# Minibinder designs against a Pyxidicoccus nucleoside diphosphate kinase regulator

The target was the nucleoside diphosphate kinase regulator from Pyxidicoccus.

Target sequence: MHTPHTVAVTEFDLERLQRVLDLHGDTSHPESVEALEWKLSKALVTHPEAAPASLVTMNSTVLFEDEGKGEFQQVTLSYPKDAQGAPGRVSVLAPVGVALLGLSAGQRVELEVPGGRKRRLRVVAVPYQPEAAGHFHL

Starting binder sequence: QERRELLEAAQELFTAFIDAVQNRNSGDFYGFADRHGGDFSRLAARMSREEIREAVEAFAALLQLLQELARQ

Computed backbone of the complex, before any changes:
């Protein structure tokens, strides 16, 4: 048996994320929009009540490690309008946000930052996931 | 219901601990202080990098267990 690196998205989040893509098609985030579209096209779609607690969903709080620096960071993955000026929130259209969406604890992702450097992030935990807390309206 | 309240409390403590760990390295501190925030900051300031990693991983594993129990 092999367990490929598979990302997942809840059907509730998928619906709202597609509206985000519709609104931001001409935005200053063209690489992130393309990356998000690609990720959603490959994601397994799951029911919110069936989402594993370790899955990074929208409005989840995610602890990750930047493996190059050995530093832990915690962010809440947010829709773009909710991330504006909100400390600790990261937009799903930011490079880090796109990279984290749909990963689970233990999984890694690389992203490229300006200047050609690569960051390798590991999802350490999802301390708050709305679905695991029964907060299905978020 | 009782499981959800326990999970929420654990999540708040974890967040306070992570904030303390992040602030020890960057010098930044968000105004997310609860009555235990200062205790975590003092603890984090005395921990080695490896002790911090071990504590974070252990706390994360506990949270994952509590999340699973609360879902059942």
């Amino acid at each position: 048996m092999h367990t490929p690196h598979t990302v997942a998205v809840t059907e509730f989040d998928l619906e709202r994320l597609q509206r985000v893509l519709d609104l931001h098609g001409d935005t200053s985030h063209p690489e992130s929009v393309e990356a998000l579209e690609w990720k959603l096209s490959k994601a397994l779609v799951t029911h919110p009540e069936a989402a594993p607690a370790s899955l990074v969903t929208m409005n989840s709080t995610v602890l990750f490690e930047d493996e190059g620096k050995g530093e832990f960071q915690q962010v809440t993955l947010s829709y773009p309008k909710d991330a504006q000026g909100a400390p600790g929130r990261v937009s799903v259209l930011a490079p880090v946000g796109v990279a984290l969406l749909g990963l689970s604890a233990g999984q890694r992702v690389e992203l490229e930052v300006p200047g050609g450097r690569k960051r390798r992030l590991r999802v350490v935990a999802v301390p708050y996931q709305p679905e695991a807390a029964g907060h299905f309206h978020l | 219901q009782e499981r959800r309240e326990l999970l929420e409390a654990a999540q708040e403590l974890f967040t306070a601990f992570i904030d303390a760990v992040q602030n020890r390295n960057s010098g930044d501190f968000y105004g997310f202080a609860d009555r235990h925030g200062g205790d975590f900051s003092r603890l984090a300031a005395r921990m080695s990098r490896e002790e911090i990693r071990e504590a974070v991983e252990a706390f994360a594993a506990l949270l994952q267990l509590l999340q699973e129990l609360a879902r059942q």

All structures and binding outcomes described here were predicted by computation, and none was measured in an experiment.

## Contacts around target Phe72 and Pro127

The starting binder served as the template, the best design so far. The first design changed its helix 3 with p.Arg49Ala, p.Arg53Leu, p.Val56Trp and p.Leu63Met. Arg49 had hydrogen-bonded to the backbone of target Lys69, and Arg53 had formed a salt bridge with target Glu65. Arg53 and Val56 had rested against target Phe72, and binder Leu63 against target Pro127. The design ranked worse and could not be placed reliably on the target. Lost polar contacts or crowding by tryptophan may have been responsible.

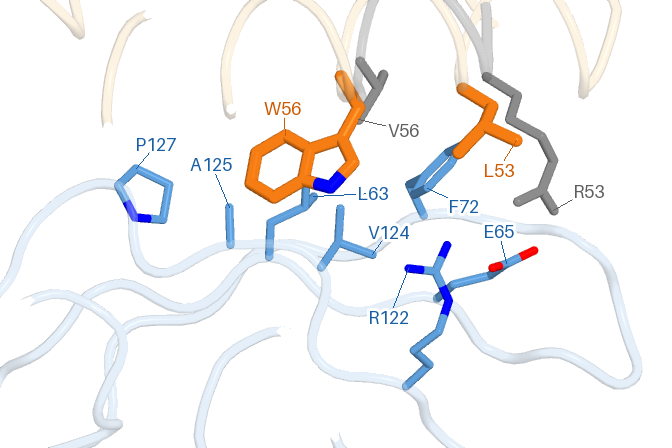
Changes p.Val56Trp and p.Arg53Leu overlaid on the template's pose near target Glu65, Phe72 and Arg122, with old side chains gray, new ones orange and target residues blue. Throughout, dashed lines are the polar contacts of just the one model drawn; a bond that most other predictions lack is treated as absent in the text.

The next design combined p.Gln11Pro in helix 1 with p.Glu57Met in helix 3. Gln11 had lain against target Pro127 and Tyr128, hydrogen-bonding to the Pro127 backbone, while Glu57 had formed a salt bridge with target Arg122. Predicted affinity was lower, and the binding geometry was uncertain. Proline lacks the amide hydrogen that a helix needs and may have distorted helix 1, although the methionine could also have contributed.

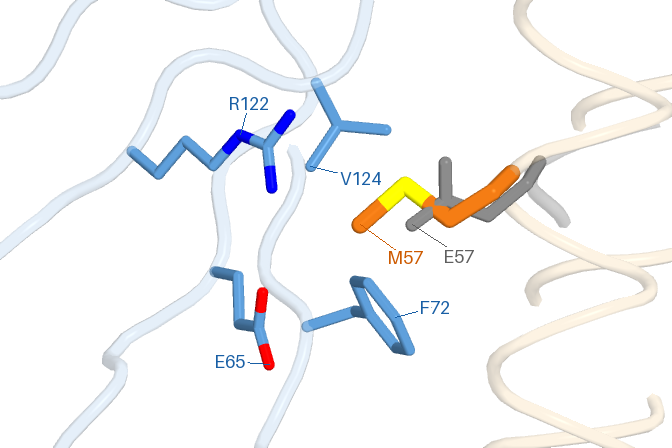
Change p.Glu57Met beside target Glu65, Phe72, Arg122 and Val124.

In helix 1, p.Glu8Val, p.Phe14Leu and p.Thr15Gln were tested together with p.Arg53Leu in helix 3. Glu8 had made no lasting contact, Phe14 had covered target Leu63 and Pro127, Thr15 had grazed target Gln74, and Arg53 had engaged target Glu65 and Phe72. The calculation disfavored this design and gave no dependable pose. Leucine at 53 recurred from the first design, suggesting that the salt bridge mattered, but shrinking Phe14 was another possible cause.

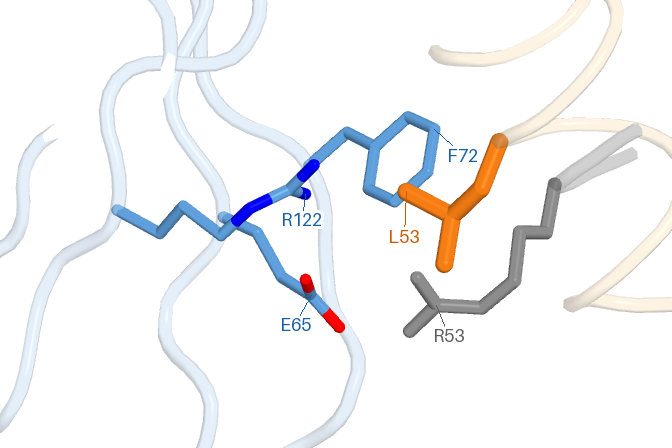
Change p.Arg53Leu beside target Glu65, Phe72 and Arg122.

## The Lys69–Gln74 segment and the binder's outer surface

The single change p.Gln22Leu replaced a helix 1 glutamine that had only brushed target Phe72, Gln73 and Gln74. The ranking stayed about the same, and the template was retained. Leu22 settled against Phe72, but this peripheral hydrophobic contact apparently added little.

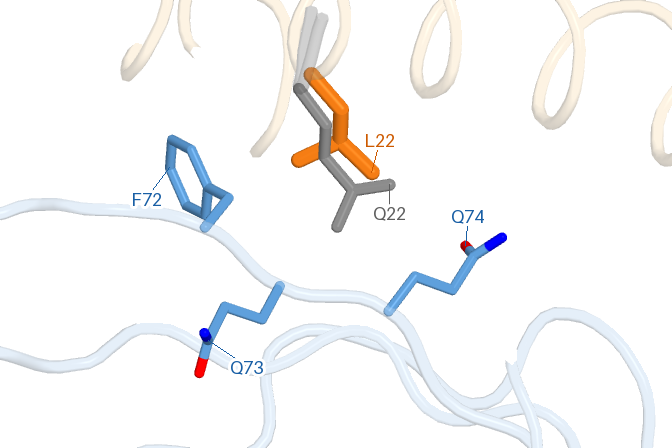
Change p.Gln22Leu beside target Phe72, Gln73 and Gln74.

Changes p.Glu12Arg in helix 1 and p.Ala58Glu in helix 3 altered residues that had no persistent contact with the target. Predicted affinity was essentially unchanged. Neither new side chain engaged the target, probably explaining why the altered charges mattered little. Binder Gln67 lost its packing against target Ala53 without evident cost.

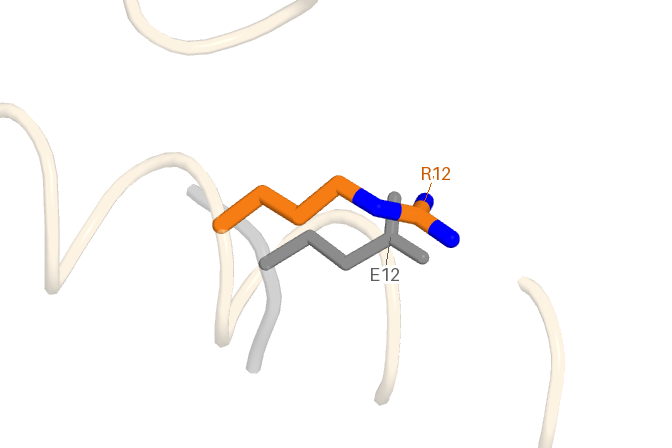
Change p.Glu12Arg, with no target residue near enough to be drawn.

Another design paired p.Phe14Tyr with p.Leu63Val. Both original residues had touched target Pro127, and Phe14 had also touched target Leu63. By the model, this design was about as likely to bind as the template.

Both replacements still met Pro127, and Tyr14 added packing and a hydrogen bond with target Gln74. Binder Glu57 gained contact with target Phe72, and binder Gln64 with target Ser54 and the Val126 backbone. However, binder residues 14 and 18 lost target Leu63, and Gln67 lost target Ala53. Gains and losses may have canceled, and neither change was kept.

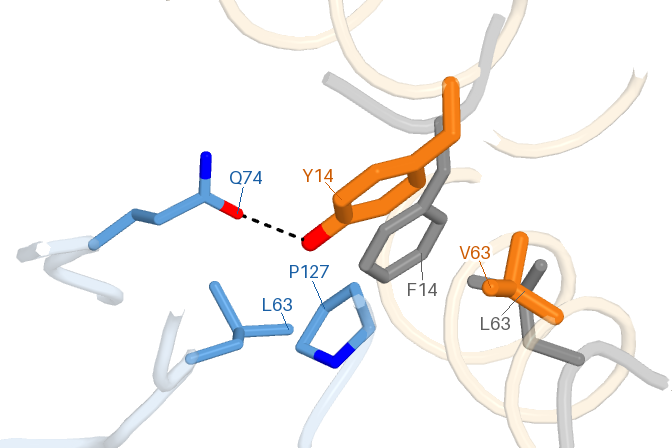
Changes p.Phe14Tyr and p.Leu63Val beside target Leu63, Gln74 and Pro127.

With p.Arg49Met, an uncharged side chain replaced the arginine that had bonded to the backbone of target Lys69. The design ranked level with the template. Met49 only skimmed target Gly70, which suggested that both the hydrogen bond and the positive charge were dispensable here.

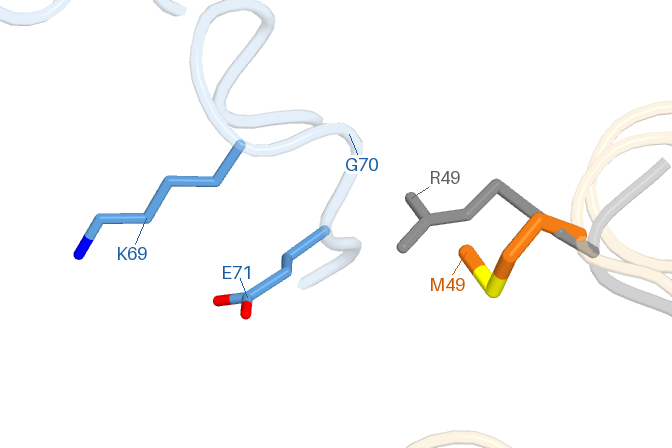
Change p.Arg49Met beside target Lys69, Gly70 and Glu71.

Change p.Gln22Glu put a negative charge where glutamine had lightly touched target residues 72–74. The calculation showed no clear preference. Glu22 formed a hydrogen bond to the Gln74 backbone, but such a bond at an exposed edge probably did little more than replace one to water.

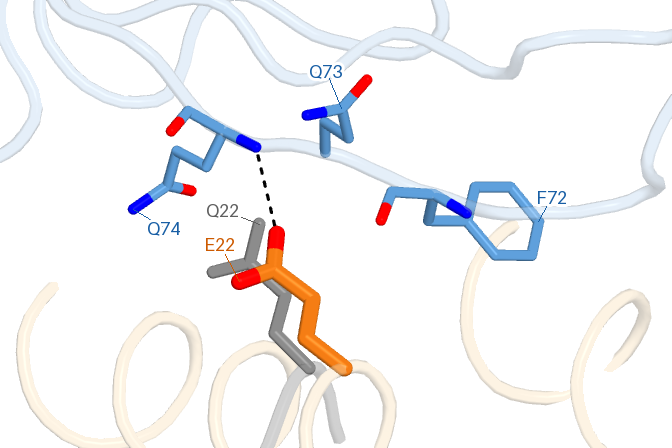
Change p.Gln22Glu beside target Phe72, Gln73 and Gln74.

Next came p.Ser26Asn, at a helix 1 position without regular target contact, and p.Arg49Lys, at the residue bonded to target Lys69. Predicted affinity hardly moved, so the starting binder remained the template. Asn26 stayed clear of the target and Lys49 made only a glancing contact with Lys69, again implying that the arginine's bond contributed little.

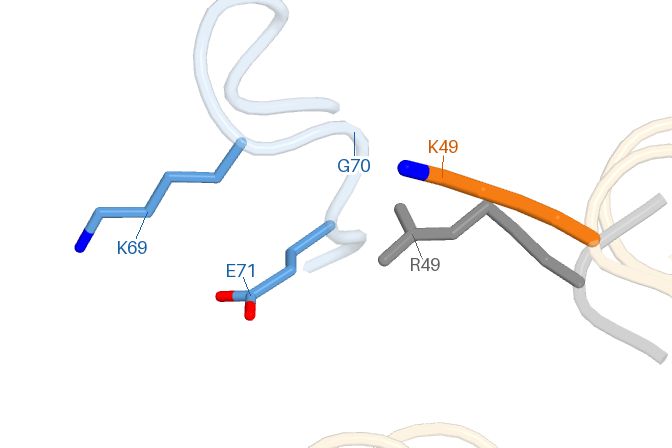
Change p.Arg49Lys beside target Lys69, Gly70 and Glu71.

## The Pro127 loop and the edge of the Phe72 strand

Changes p.Glu8Tyr and p.Gln67Glu were made together. Glu8 had been free of sustained contact, whereas Gln67, in helix 3, had lain against target Ala53 and hydrogen-bonded to the backbone of Val126 and Pro127. The design was less likely to bind, by the model, and its placement was unresolved. A carboxylate would be costly to bury against this loop and could be repelled by backbone carbonyls, though an effect of Tyr8 was not excluded.

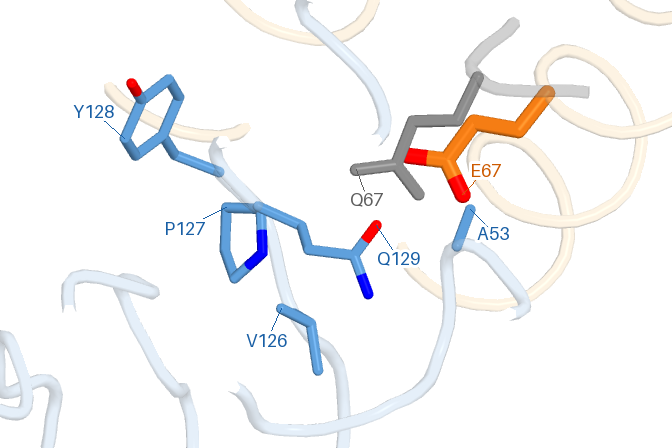
Change p.Gln67Glu beside target Ala53, Val126, Pro127 and Tyr128.

The following design carried p.Asn25Gln in helix 1 and p.Arg46Ala in helix 2, where neither original residue had held a contact with the target. It ranked better and became the template. Gln25 lay along target Glu71 and hydrogen-bonded to the Phe72 backbone, while Ala46 remained out of contact. An extra methylene probably let the amide reach the strand, although the two changes were not tested separately.

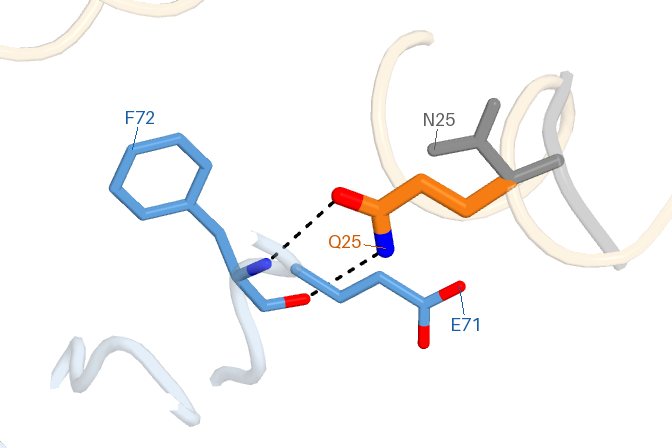
Change p.Asn25Gln beside target Glu71 and Phe72.

On this template, p.Phe14Tyr was tested alone, adding a hydroxyl to the ring that covered target Leu63 and Pro127. The calculation disfavored it. Tyr14 kept both contacts and hydrogen-bonded to target Gln74, so the contacts did not explain the decline. Partly burying the hydroxyl may have cost more than the bond returned. The earlier neutral result with tyrosine had involved another template and a smaller residue at binder position 63.

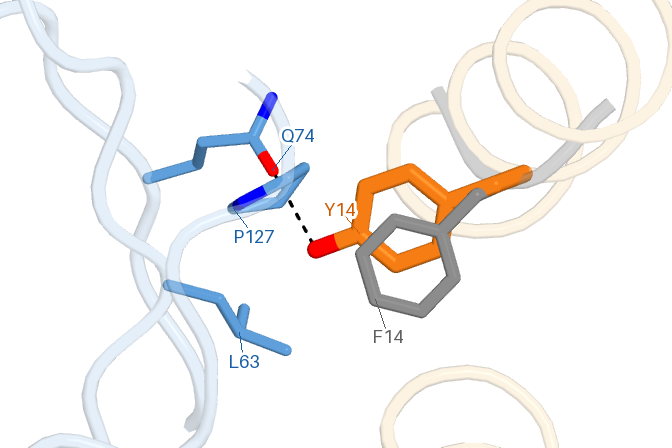
Change p.Phe14Tyr beside target Leu63, Gln74 and Pro127.

Change p.Gln67Ile removed the amide that had bonded to the backbone of target Val126 and Pro127 and had touched Ala53. Predicted affinity was higher, and isoleucine was carried forward. Ile67 nestled against Pro127. Nearby, binder Gln64 gained contact with target Ser54 and a hydrogen bond to the Val126 backbone, and binder Arg71 reached target Ala132. A nonpolar side chain seemed to suit the proline ring better, with a neighbor taking over some of the hydrogen bonding.

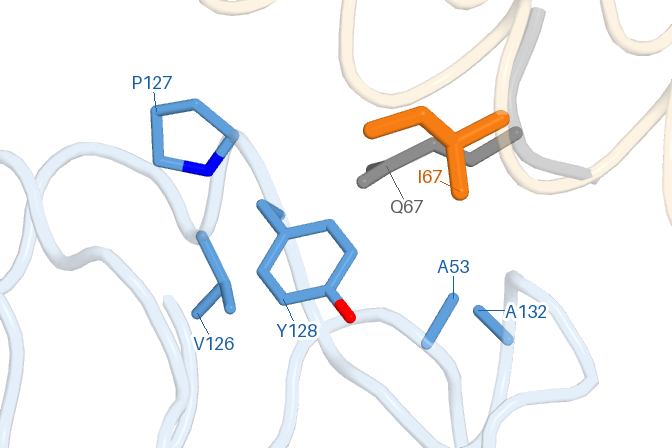
Change p.Gln67Ile beside target Ala53, Val126, Pro127 and Ala132.

## The sheet surface and its flanking loops

One design combined p.Gln22Leu, p.Gly31Ala, p.Arg49Lys and p.Glu57Tyr. Gln22 had brushed target residues 72–74, Gly31 had occupied a loop out of contact, and Arg49 had bonded to target Lys69. Glu57 had paired with target Arg122 but also sat near the like charge of target Glu65. The model judged the design more likely to bind, and all four changes entered the template.

Tyr57 spread across target Glu65, Phe72, Arg122 and Val124 and hydrogen-bonded to Glu65, while binder Ala60 gained contact with Val124. Leu22 met Phe72, Lys49 bonded to the Lys69 backbone and touched Gly70, and Ala31 made no contact. Because Leu22 and Lys49 had appeared in neutral designs, tyrosine was the likeliest contributor, replacing charge repulsion with broad aromatic packing. No design isolated its effect.

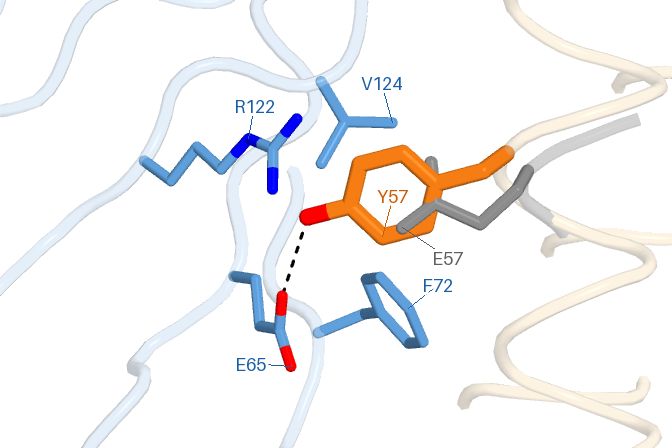
Change p.Glu57Tyr beside target Glu65, Phe72, Arg122 and Val124.

Changes p.Lys49Glu and p.Val56Leu then altered the lysine that met target Lys69 and Gly70 and the valine that rested on target Phe72. This design ranked far worse. Glu49 lost hold of the target, while Leu56 still touched Phe72. Since methionine had been tolerated at 49, losing the hydrogen bond seemed an insufficient explanation. Repulsion from nearby target Glu71, or a poorer fit of the larger leucine, was more plausible.

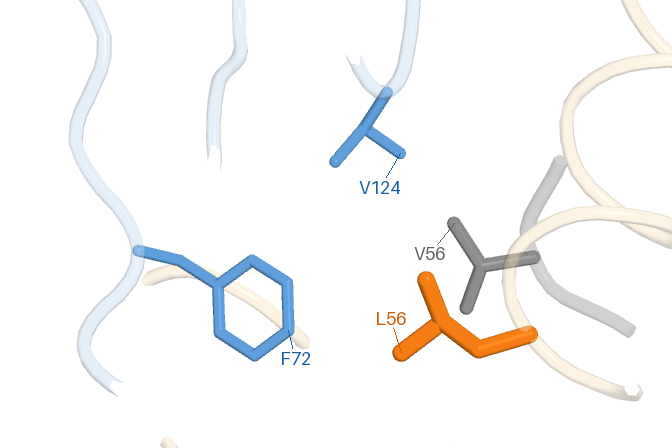
Change p.Val56Leu beside target Phe72 and Val124, with the template overlaid on the new pose.

Change p.Gln11Leu replaced the glutamine bonded to the backbone of target Pro127, and the accompanying p.Asp39Phe altered a helix 2 residue with no stable target contact. The calculation favored the pair, which gave the new template. Leu11 leaned on Pro127, whereas Phe39 stayed off the target. As at position 67, nonpolar packing may have been worth more than a hydrogen bond, though an indirect effect of Phe39 remained possible.

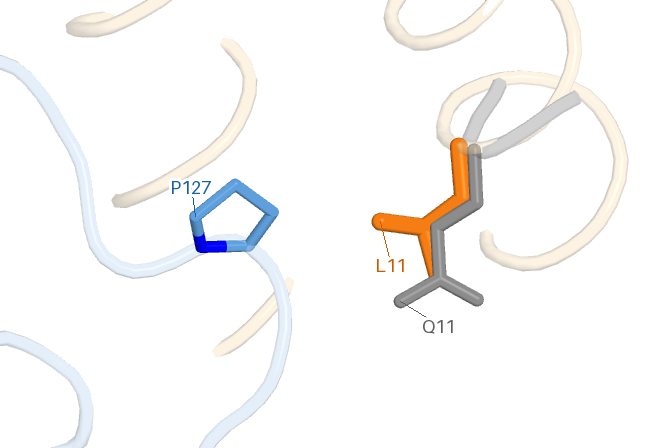
Change p.Gln11Leu beside target Pro127.

A further design introduced p.Phe29Pro in a binder loop and p.Leu65Arg in helix 3, replacing residues that had not engaged the target. Predicted affinity was similar, and the template stood. The new residues also lay outside the interface, and the loop presumably accommodated proline more readily than a helix would.

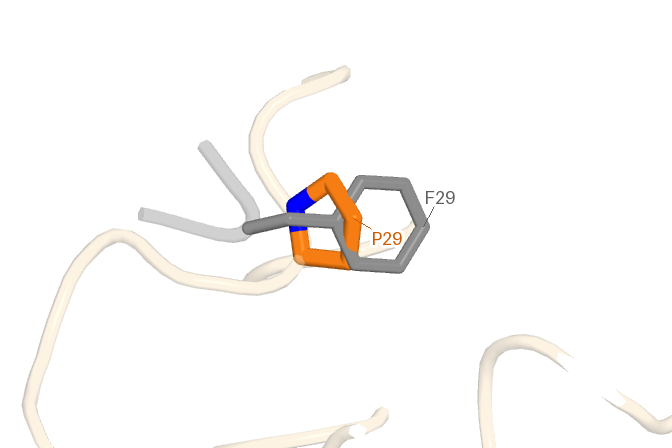
Change p.Phe29Pro, with no target residue within drawing range.

Changes p.Gln25Lys, p.Lys49Trp, p.Ala60Phe and p.Gln64Tyr all fell within the interface. Gln25, Lys49 and Gln64 had hydrogen-bonded to the backbone of target Phe72, Lys69 and Val126, respectively, and Ala60 had sat against target Val124. Predicted affinity was much lower, and no trustworthy pose emerged. The large aromatic side chains may have overfilled the interface while backbone bonds were lost, but individual effects could not be separated.

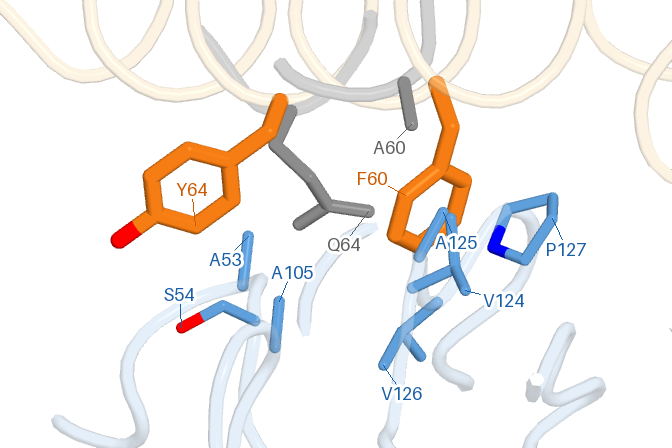
Changes p.Gln64Tyr and p.Ala60Phe overlaid on the template's pose near target Ser54, Val124, Val126 and Pro127.

## The resulting binder and the target's preferences

The best design overall carried p.Gln11Leu, p.Gln22Leu, p.Asn25Gln, p.Gly31Ala, p.Asp39Phe, p.Arg46Ala, p.Arg49Lys, p.Glu57Tyr and p.Gln67Ile. It ranked far better than the starting binder, and its interface was predicted with confidence.

Final binder sequence: QERRELLEAALELFTAFIDAVLNRQSGDFYAFADRHGGFFSRLAAAMSKEEIREAVYAFAALLQLLIELARQ

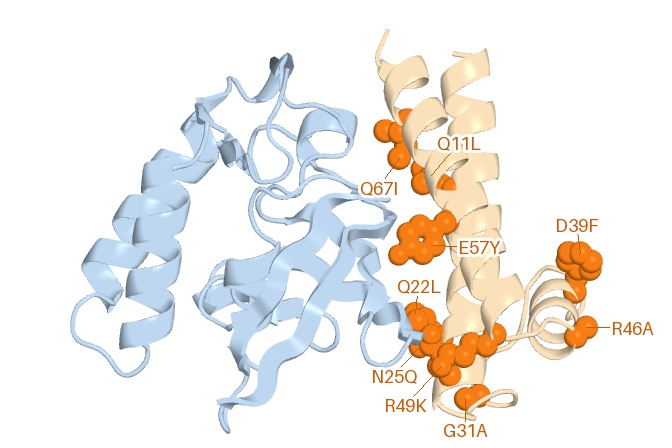
The final complex, with the target pale blue, the binder pale orange and side chains that differ from the start shown as orange spheres.

The predictions favored nonpolar side chains around target Pro127, supplied by binder Leu11, Phe14, Leu63 and Ile67, with Phe14 and Ile18 also covering target Leu63. Around target Phe72, the favored arrangement combined a broad aromatic Tyr57, compact Val56 and Ala60, and Arg53 paired with target Glu65. Polar side chains belonged at the margins, where binder Gln25, Lys49, Gln64, Glu68 and Arg71 bonded to the target backbone. Position 22 tolerated varied chemistry, and an added hydrogen bond alone did not ensure a better ranking.

The clearest single change to avoid was tyrosine at binder position 14. On the weaker evidence of combined changes, the predictions also argued against proline at 11, leucine at 14 or 53, glutamate at 49 or 67, and bulkier side chains at 56, 60 and 64.